The target is a CoA-binding domain-containing protein.

Target sequence: MRHDSTPEVIRELLTETKVWAVVGCSPEPARDSHRVAAFLQERGFRVIPVNPTVTGQILGEDCYPDLASIPATEGVEVVDIFRRSEHAGEYVDEAIAIGAKGVWLQLGVIDGAAVARAHAAGLSAVMDRCPAIELPRIVDV

Starting antibody Fv, numbered sequentially along each chain: VH: QVQLVQSGAEVKKPGASVKVSCKAFGYTLAYHALHWVRQAPGQGLEWVGWILPLDGETNYAQKFQGRVTMTRDTSISTAYMELSRLRSDDTAVYYCARLDNAEGALEIWGQGTMVTVSS VL: DIQMTQSPSSVSASVGDRVTIACRASESIINELNWYQQRPGKAPQLLIYAAKYLESGVPSRFSGSGSGTDFTLTINSLQPEDFATYYCQQNYSSHYTFGGGTKLEIK

Backbone model:
């Protein structure tokens, strides 16, 4: 399986972007999708939650039912995917469609074919990684 | 292949403690929450709690507060559940299970450890 | 804690039958409901997650439905290997809870 999870791509996405849409973001504080979203907010990222089952706000941000519903003026740069591997590809395709700079497939989320499509469309891609693990490794050096 | 392998059966007297281990194979223990679930003979599944092995954060069912301690040693890919002040109604099979980070289901289960508490 | 109520507690059925098992949550859990199958003497196995999605390798005769508080597991054309106990479980709260189980027995 091929993916574009080099140290250079990881550094690029974590240091050169600010606006992240978090797909599968849970309103429950104990869930990883909530904890990672909060982690990103604490580090100055703008986090836009995406969850079709949630109305209202998560972490003080309006939650959208899908990526296409996010106003283009929000300027989503990275789509961070907390969905099972068999569902991840559709969100990678939506990230391509909205013109994101990159996709980030969380720990245990693996879709090499979708990453290949993102790469072919000119997006950066990180797979099977977590920003809450990777960012401290960069900024704490 | 991802696998969780638990320690063998235990027989304990009331008032004792038991420590069950759960060794992870095929993945990095630190990156997935690990849950503990028990099942008394002939009964249903009962959630005991979880540990986030990366930093050791835990959350326990209220029933077990003060009696259960979940720990891990990531250097040997092993998590532990210790239950103290055992009673006969703690007799059960104890399972560890890995959380699916994306959807929050318990996707991979250990084989179970029978703990028998009898006087 | 969120309480999960399963019904029936047991059901007898024949191979080829259609079986429906209900699960009710004491408050809305949106779609954060999972189903597990436990064969006698074995660990539970994940069957369905997020109310309706089949885990990899699960036969298509299984289906899940529902949202909010009311959920259903359906087995179409029951097979001999489906005789097991089925549990629903919510993961909406940080304190997970299981239903009481439904034992499916051969008639």
């Amino acid at each position: 399986m091929r993916h574009d999870s080099t140290p250079e791509v990881i550094r690029e996405l974590l240091t050169e972007t600010k606006v992240w849409a978090v797909v599968g973001c849970s309103p429950e504080p104990a869930r990883d999708s909530h904890r990672v979203a909060a982690f990103l907010q604490e580090r100055g990222f703008r986090v836009i939650p995406v969850n079709p089952t949630v109305t209202g706000q998560i972490l003080g941000e309006d939650c959208y039912p899908d990526l296409a519903s996010i106003p283009a003026t929000e300027g989503v740069e990275v789509v961070d995917i907390f969905r099972r591997s068999e569902h991840a590809g559709e969100y990678v395709d939506e990230a391509i469609a909205i013109g994101a700079k990159g996709v980030w497939l969380q720990l245990g989320v693996i879709d090499g074919a979708a990453v290949a499509r993102a790469h072919a469309a000119g997006l950066s891609a990180v797979m099977d990684r977590c920003p809450a693990i990777e960012l401290p490794r960069i900024v704490d050096v | 292949q991802v696998q969780l392998v638990q320690s063998g059966a235990e027989v304990k007297k009331p008032g004792a403690s038991v420590k069950v281990s759960c060794k992870a194979f095929g993945y990095t223990l630190a990156y997935h929450a690990l849950h503990w679930v028990r099942q008394a003979p002939g009964q249903g599944l009962e959630w005991v709690g979880w540990i986030l092995p990366l930093d050791g954060e835990t959350n326990y069912a209220q029933k077990f507060q003060g009696r259960v301690t979940m720990t891990r040693d990531t250097s040997i890919s092993t998590a532990y559940m210790e239950l103290s002040r055992l009673r006969s109604d703690d007799t059960a099979v104890y399972y560890c299970a890995r959380l699916d980070n994306a959807e929050g289901a318990l996707e991979i289960w250990g084989q179970g450890t029978m703990v028998t508490v009898s006087s | 804690d969120i309480q999960m109520t399963q019904s029936p507690s047991s059901v007898s059925a024949s191979v080829g039958d259609r079986v429906t098992i209900a699960c009710r949550a004491s408050e809305s859990i949106i779609n954060e409901l999972n189903w597990y199958q436990q064969r006698p003497g074995k660990a539970p196995q994940l069957l369905i997650y997020a109310a309706k999605y089949l885990e990899s390798g699960v036969p298509s005769r299984f289906s899940g439905s529902g949202s909010g508080t009311d959920f259903t597991l359906t087995i179409n054309s029951l097979q001999p290997e489906d005789f097991a106990t089925y549990y629903c479980q919510q993961n909406y709260s940080s304190h997970y809870t299981f239903g009481g189980g439904t034992k499916l027995e051969i008639k």

All structures and binding changes here come from a model's prediction of each variant's interface, not from measurement.

## Design 1: light-chain I30D

Q: Light-chain I30, in CDR-L1, rests against target T53. What happens when I30D puts an acid there?

A: The design is predicted to bind worse than its parent, the starting antibody, which is retained. The model cannot place the variant reliably. Aspartate may be a poor substitute for the nonpolar surface that isoleucine offers the threonine.

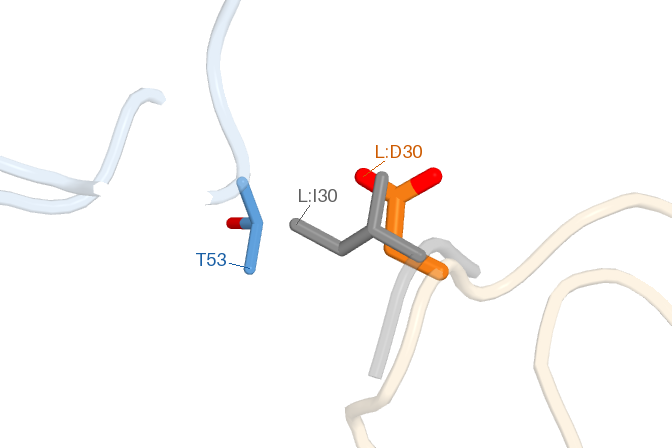
Light-chain I30D is shown with the old side chain in gray, the new one in orange and target T53 in blue. Only one of the repeated predictions is pictured each time, with dashes for its possible hydrogen bonds; the text follows the consensus of the predictions, so the two can differ.

## Design 2: heavy-chain N101V

Q: Heavy-chain N101, in CDR-H3, only grazes target D32, F82 and L107. How does N101V fare?

A: It outperforms the parent in silico and is carried forward. Valine sits against target D32 and F82, and a compact, nonpolar side chain probably suits the phenylalanine ring better than a polar amide does.

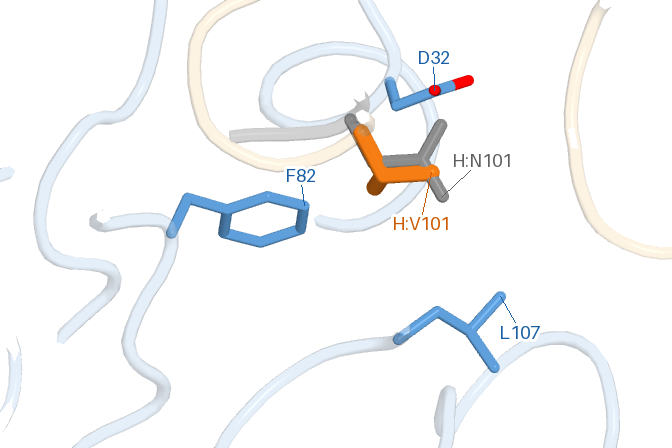
Heavy-chain N101V is shown with target D32, F82 and L107.

## Design 3: light-chain Y49L

Q: Light-chain Y49, a framework residue, lies against target R84 and H87 and hydrogen-bonds to E86 and H87. What does Y49L do?

A: The modelled interface deteriorates sharply, leaving no dependable pose, and tyrosine stays. Leucine is hydrophobic but has neither a broad ring nor a polar group, which likely makes it a poor match for this polar patch.

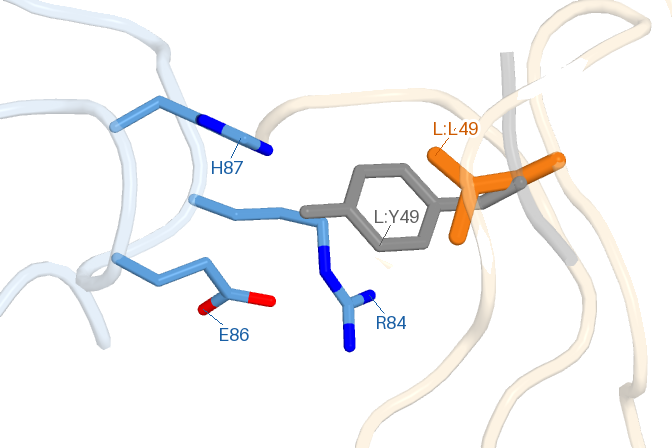
Light-chain Y49L is shown with target R84, E86 and H87.

## Design 4: light-chain L54Y

Q: Light-chain L54, in CDR-L2, has only a glancing contact with target E86. What follows from the larger side chain of L54Y?

A: The design is far less likely to bind, by the model, and is dropped. Its placement is uncertain, and the faint original contact does not explain so large a loss.

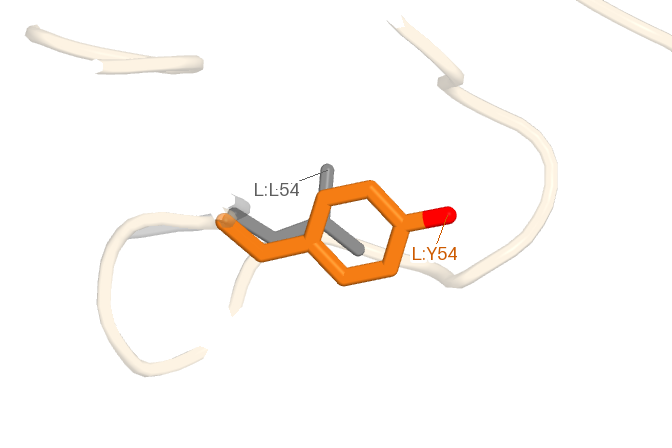
Light-chain L54Y is shown with the variant laid onto the parent's pose.

## Design 5: heavy-chain V101I

Q: Heavy-chain V101 sits against target D32 and F82. Does the extra carbon of V101I matter?

A: It is expected to hurt a great deal, so the parent keeps valine. No convincing complex emerges. Because the two side chains are chemically so alike, a close steric fit at this CDR-H3 position is the likeliest explanation.

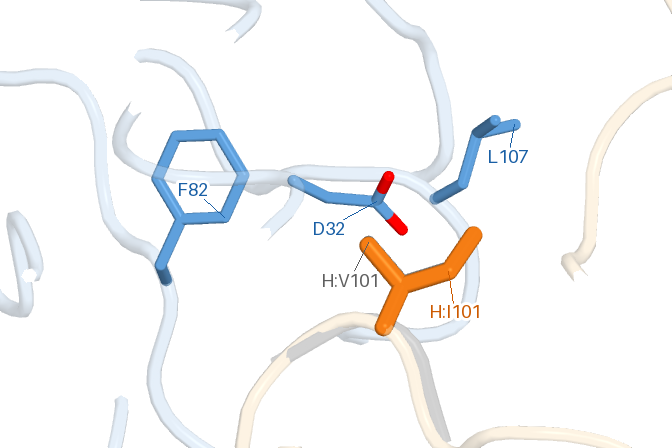
Heavy-chain V101I is shown with target D32, F82 and L107.

## Design 6: light-chain Y49P

Q: Light-chain Y49 engages target R84, E86 and H87. How does Y49P compare with the parent?

A: It underperforms badly in silico and is set aside, with no trustworthy pose. Proline probably cannot reach the residues that tyrosine touches, and its constrained backbone may also disturb the framework just before CDR-L2.

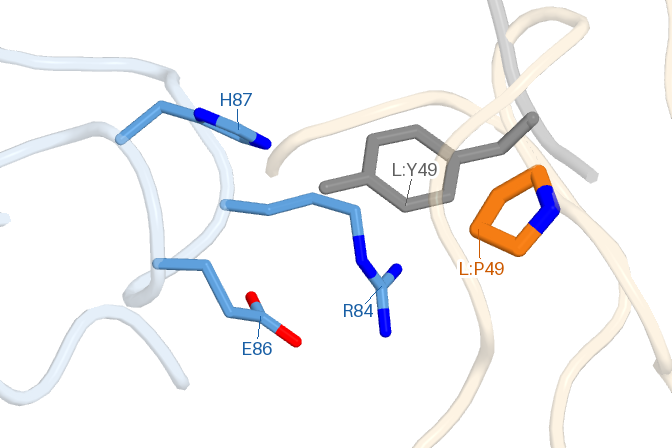
Light-chain Y49P is shown with target R84, E86 and H87.

## Design 7: heavy-chain G104Y

Q: Heavy-chain G104, in CDR-H3, just brushes target R31. What happens when G104Y adds an aromatic ring?

A: The design is predicted to bind far worse, and glycine stays. The model settles on no clear arrangement. There may be no room for a ring beside target R31, or the loop may need a backbone shape that glycine adopts most easily.

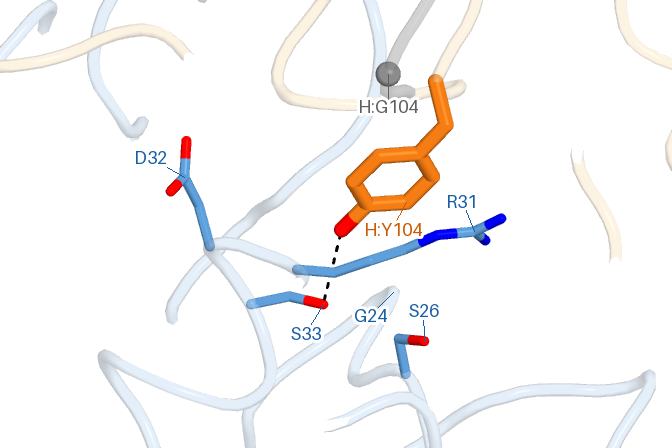
Heavy-chain G104Y is shown with target G24, S26, R31, D32 and S33.

## Design 8: light-chain E32Y

Q: Light-chain E32, in CDR-L1, forms a salt bridge with target R31. What is the effect of E32Y?

A: The modelled interface deteriorates severely, so the mutation is dropped. New contacts cannot be assigned with confidence. Tyrosine can stack against arginine in general, but here it apparently cannot replace the pairing of opposite charges.

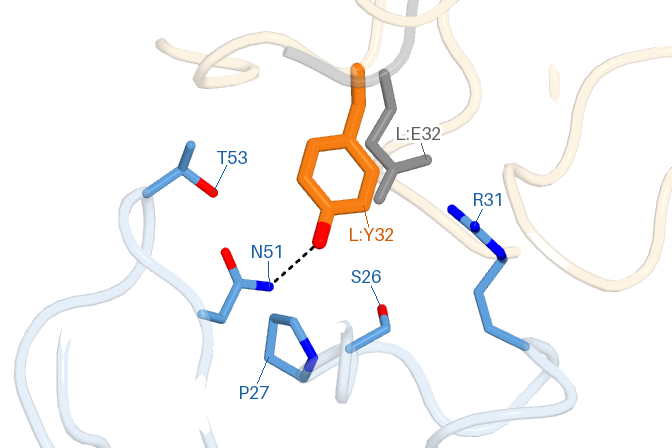
Light-chain E32Y is shown with target S26, P27, R31, N51 and T53.

## Design 9: heavy-chain W50R

Q: In the parent, heavy-chain W50 of CDR-H2 makes slight contact with target R35. How does W50R fare?

A: By the model, it is much less likely to bind, and tryptophan is retained. With no reliable pose, the cause is open. A positive charge could repel target R35, and losing the large ring could unsettle the antibody's own packing.

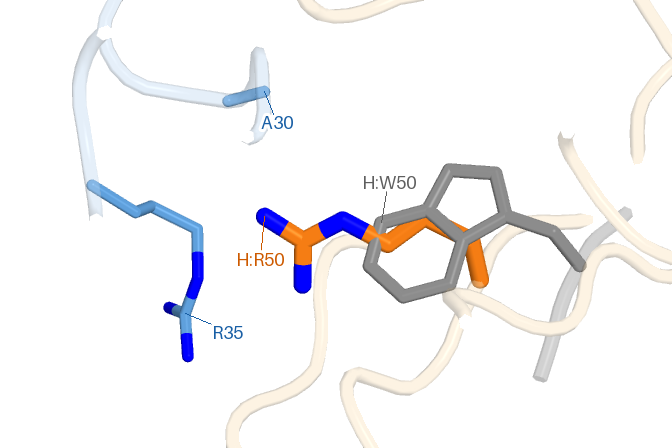
Heavy-chain W50R is shown with target A30 and R35.

## Design 10: light-chain Y49F

Q: Light-chain Y49 rests on target R84 and H87 and hydrogen-bonds to E86 and H87. What if Y49F removes only its hydroxyl?

A: The design is predicted to bind much worse and is not kept. The model cannot place it securely. A bare phenyl ring seems insufficient, perhaps because it gives up both some reach and the side chain's only polar group.

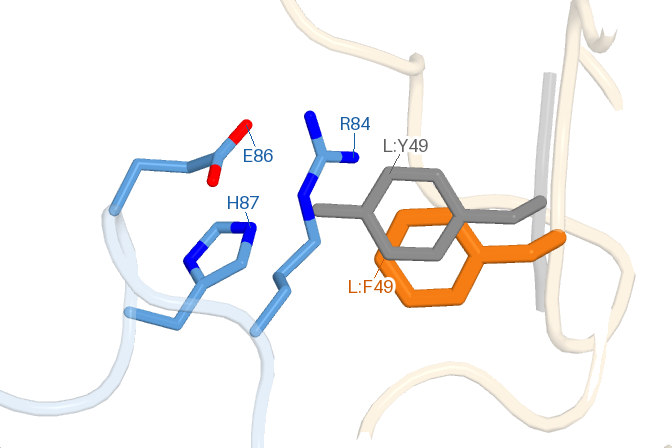
Light-chain Y49F is shown with target R84, E86 and H87.

## Design 11: heavy-chain V101M

Q: Heavy-chain V101 contacts target D32 and F82. What does the longer, more flexible side chain of V101M do?

A: It underperforms the parent in silico, without a well-defined pose, and valine stays. Methionine may be too long for the space, although its flexibility could explain why the loss is milder than with isoleucine.

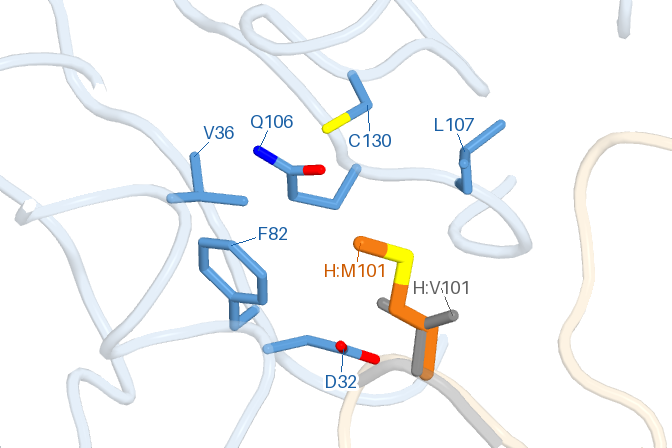
Heavy-chain V101M is shown with target D32, V36, F82, Q106, L107 and C130.

## Design 12: light-chain Y49A

Q: Light-chain Y49 spans target R84, E86 and H87. What comes of trimming it to a methyl group with Y49A?

A: The mutation is expected to hurt greatly, and the parent stands. The predicted complex is unreliable. Alanine presumably supplies neither the contact surface nor the polar interactions of tyrosine.

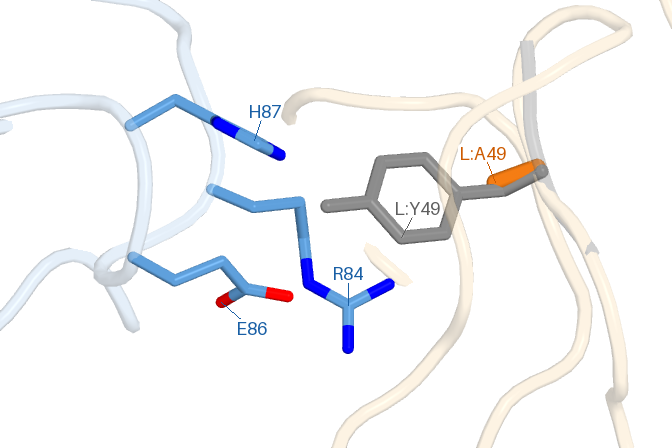
Light-chain Y49A, laid onto the parent's pose, is shown with target R84, E86 and H87.

## Design 13: heavy-chain Y31W

Q: Heavy-chain Y31, in CDR-H1, lies against target L107 and I133 and hydrogen-bonds to R137. How does Y31W compare?

A: It is predicted to bind about as well, and the parent keeps tyrosine. Tryptophan still covers target L107 and I133 but lacks the bond to R137. This suggests that hydrophobic contact matters most here, or that the larger ring offsets the lost bond.

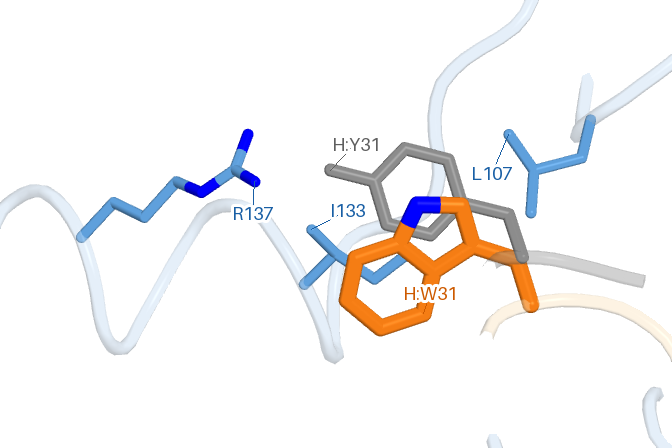
Heavy-chain Y31W is shown with target L107, I133 and R137.

## Design 14: heavy-chain L99N

Q: Heavy-chain L99, in CDR-H3, scarcely reaches target D32. What happens when L99N makes it polar?

A: The design underperforms by a wide margin in silico and is discarded. No firm pose emerges. Asparagine may sacrifice leucine's bulk while being too short to gain a useful interaction with the aspartate.

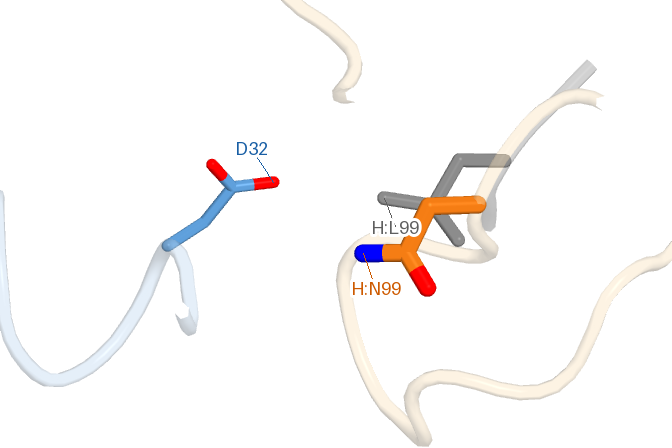
Heavy-chain L99N is shown with target D32.

## Design 15: heavy-chain L99R

Q: Heavy-chain L99 makes only marginal contact with target D32. What happens when L99R gives it a positive charge?

A: The design is predicted to bind far better and becomes the parent. Arginine forms a salt bridge with target D32, and elsewhere heavy-chain L52 comes to rest against target R35. Given the result with asparagine, the gain probably reflects length and complementary charge more than polarity alone.

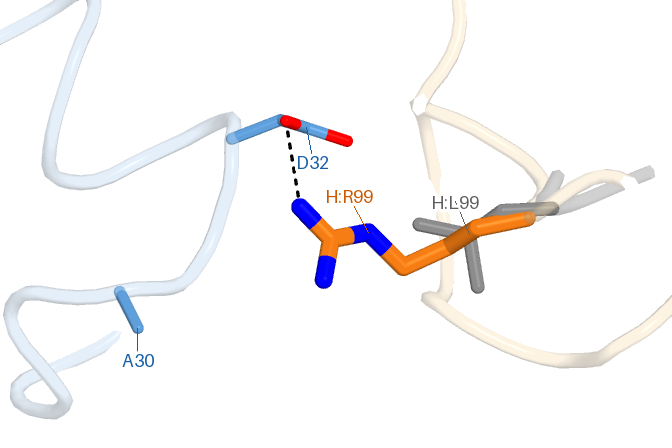
Heavy-chain L99R is shown with target A30 and D32.

## Design 16: light-chain Y49W

Q: In this parent, light-chain Y49 lies against target R84 and hydrogen-bonds to E86 and H87. What does Y49W do?

A: It performs about the same in silico, so tyrosine stays. Tryptophan presses against all three target residues without those hydrogen bonds. Its broad ring may compensate in a way that leucine, proline, phenylalanine and alanine cannot, although those mutations belong to a parent lacking heavy-chain R99.

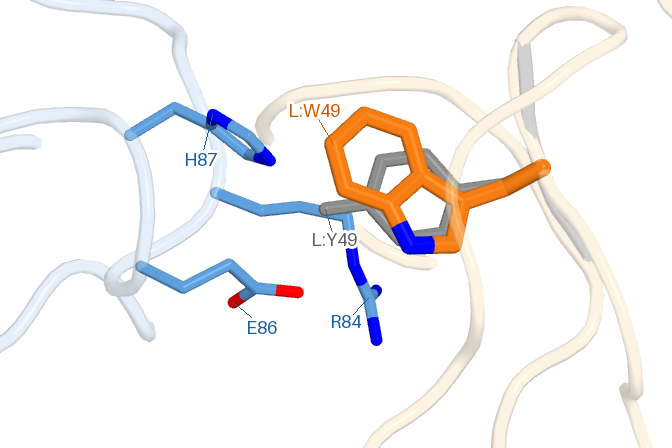
Light-chain Y49W is shown with target R84, E86 and H87.

## Design 17: heavy-chain A105V

Q: Heavy-chain A105, in CDR-H3, has no consistent contact with the target. Does A105V change anything?

A: The modelled interface improves, and the mutation is kept. Valine itself only skims target R84. However, heavy-chain E103 gains packing against target R83 and a hydrogen bond to the backbone of R84, while heavy-chain D100 loses its packing against R84. A close approach of like charges between light-chain E55 and target E86 also disappears. The benefit is probably indirect, through a shift in how the loop sits.

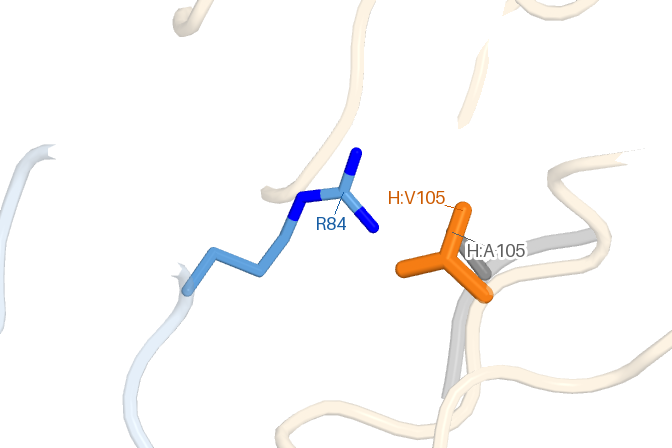
Heavy-chain A105V is shown with target R84.

## The best design and what the target favors

The best design combines heavy-chain L99R+N101V+A105V with the unchanged light chain. It is predicted to bind far better than the starting antibody, and its interface is modelled with confidence.

Final sequence: VH: QVQLVQSGAEVKKPGASVKVSCKAFGYTLAYHALHWVRQAPGQGLEWVGWILPLDGETNYAQKFQGRVTMTRDTSISTAYMELSRLRSDDTAVYYCARRDVAEGVLEIWGQGTMVTVSS VL: DIQMTQSPSSVSASVGDRVTIACRASESIINELNWYQQRPGKAPQLLIYAAKYLESGVPSRFSGSGSGTDFTLTINSLQPEDFATYYCQQNYSSHYTFGGGTKLEIK

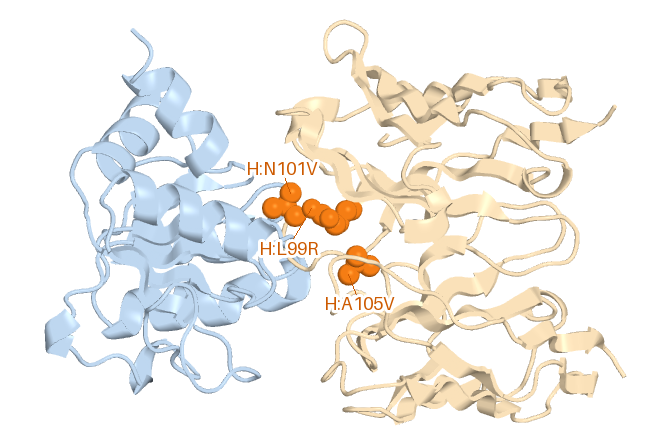
The whole final complex is shown with the target in pale blue, the antibody in pale orange and the side chains that differ from the start as orange spheres.

The predictions favor a binder that meets this target's arginines with acids. Heavy-chain D55 and E57 pair with target R35, heavy-chain E103 with target R83, and light-chain E32 with target R31. Target R84 draws heavy-chain D100 and E107 as well as light-chain E55. Target D32 calls for the opposite charge, supplied by a long arginine at heavy-chain position 99.

Within CDR-H3, the model prefers compact side chains at several heavy-chain positions: valine at 101 against target F82, glycine at 104, and valine over alanine at 105. Large aromatics serve at two other sites, where tyrosine and tryptophan do about equally well: heavy-chain position 31, over target L107 and I133, and light-chain position 49, beside target R84, E86 and H87.

On the heavy chain, the predictions argue against asparagine at 99, side chains longer than valine at 101, a bulky ring at 104 and arginine at 50. On the light chain, they argue against an acid at 30, trading the acid at 32 for tyrosine, shrinking the tyrosine at 49 and placing tyrosine at 54, even though that last position hardly meets the target.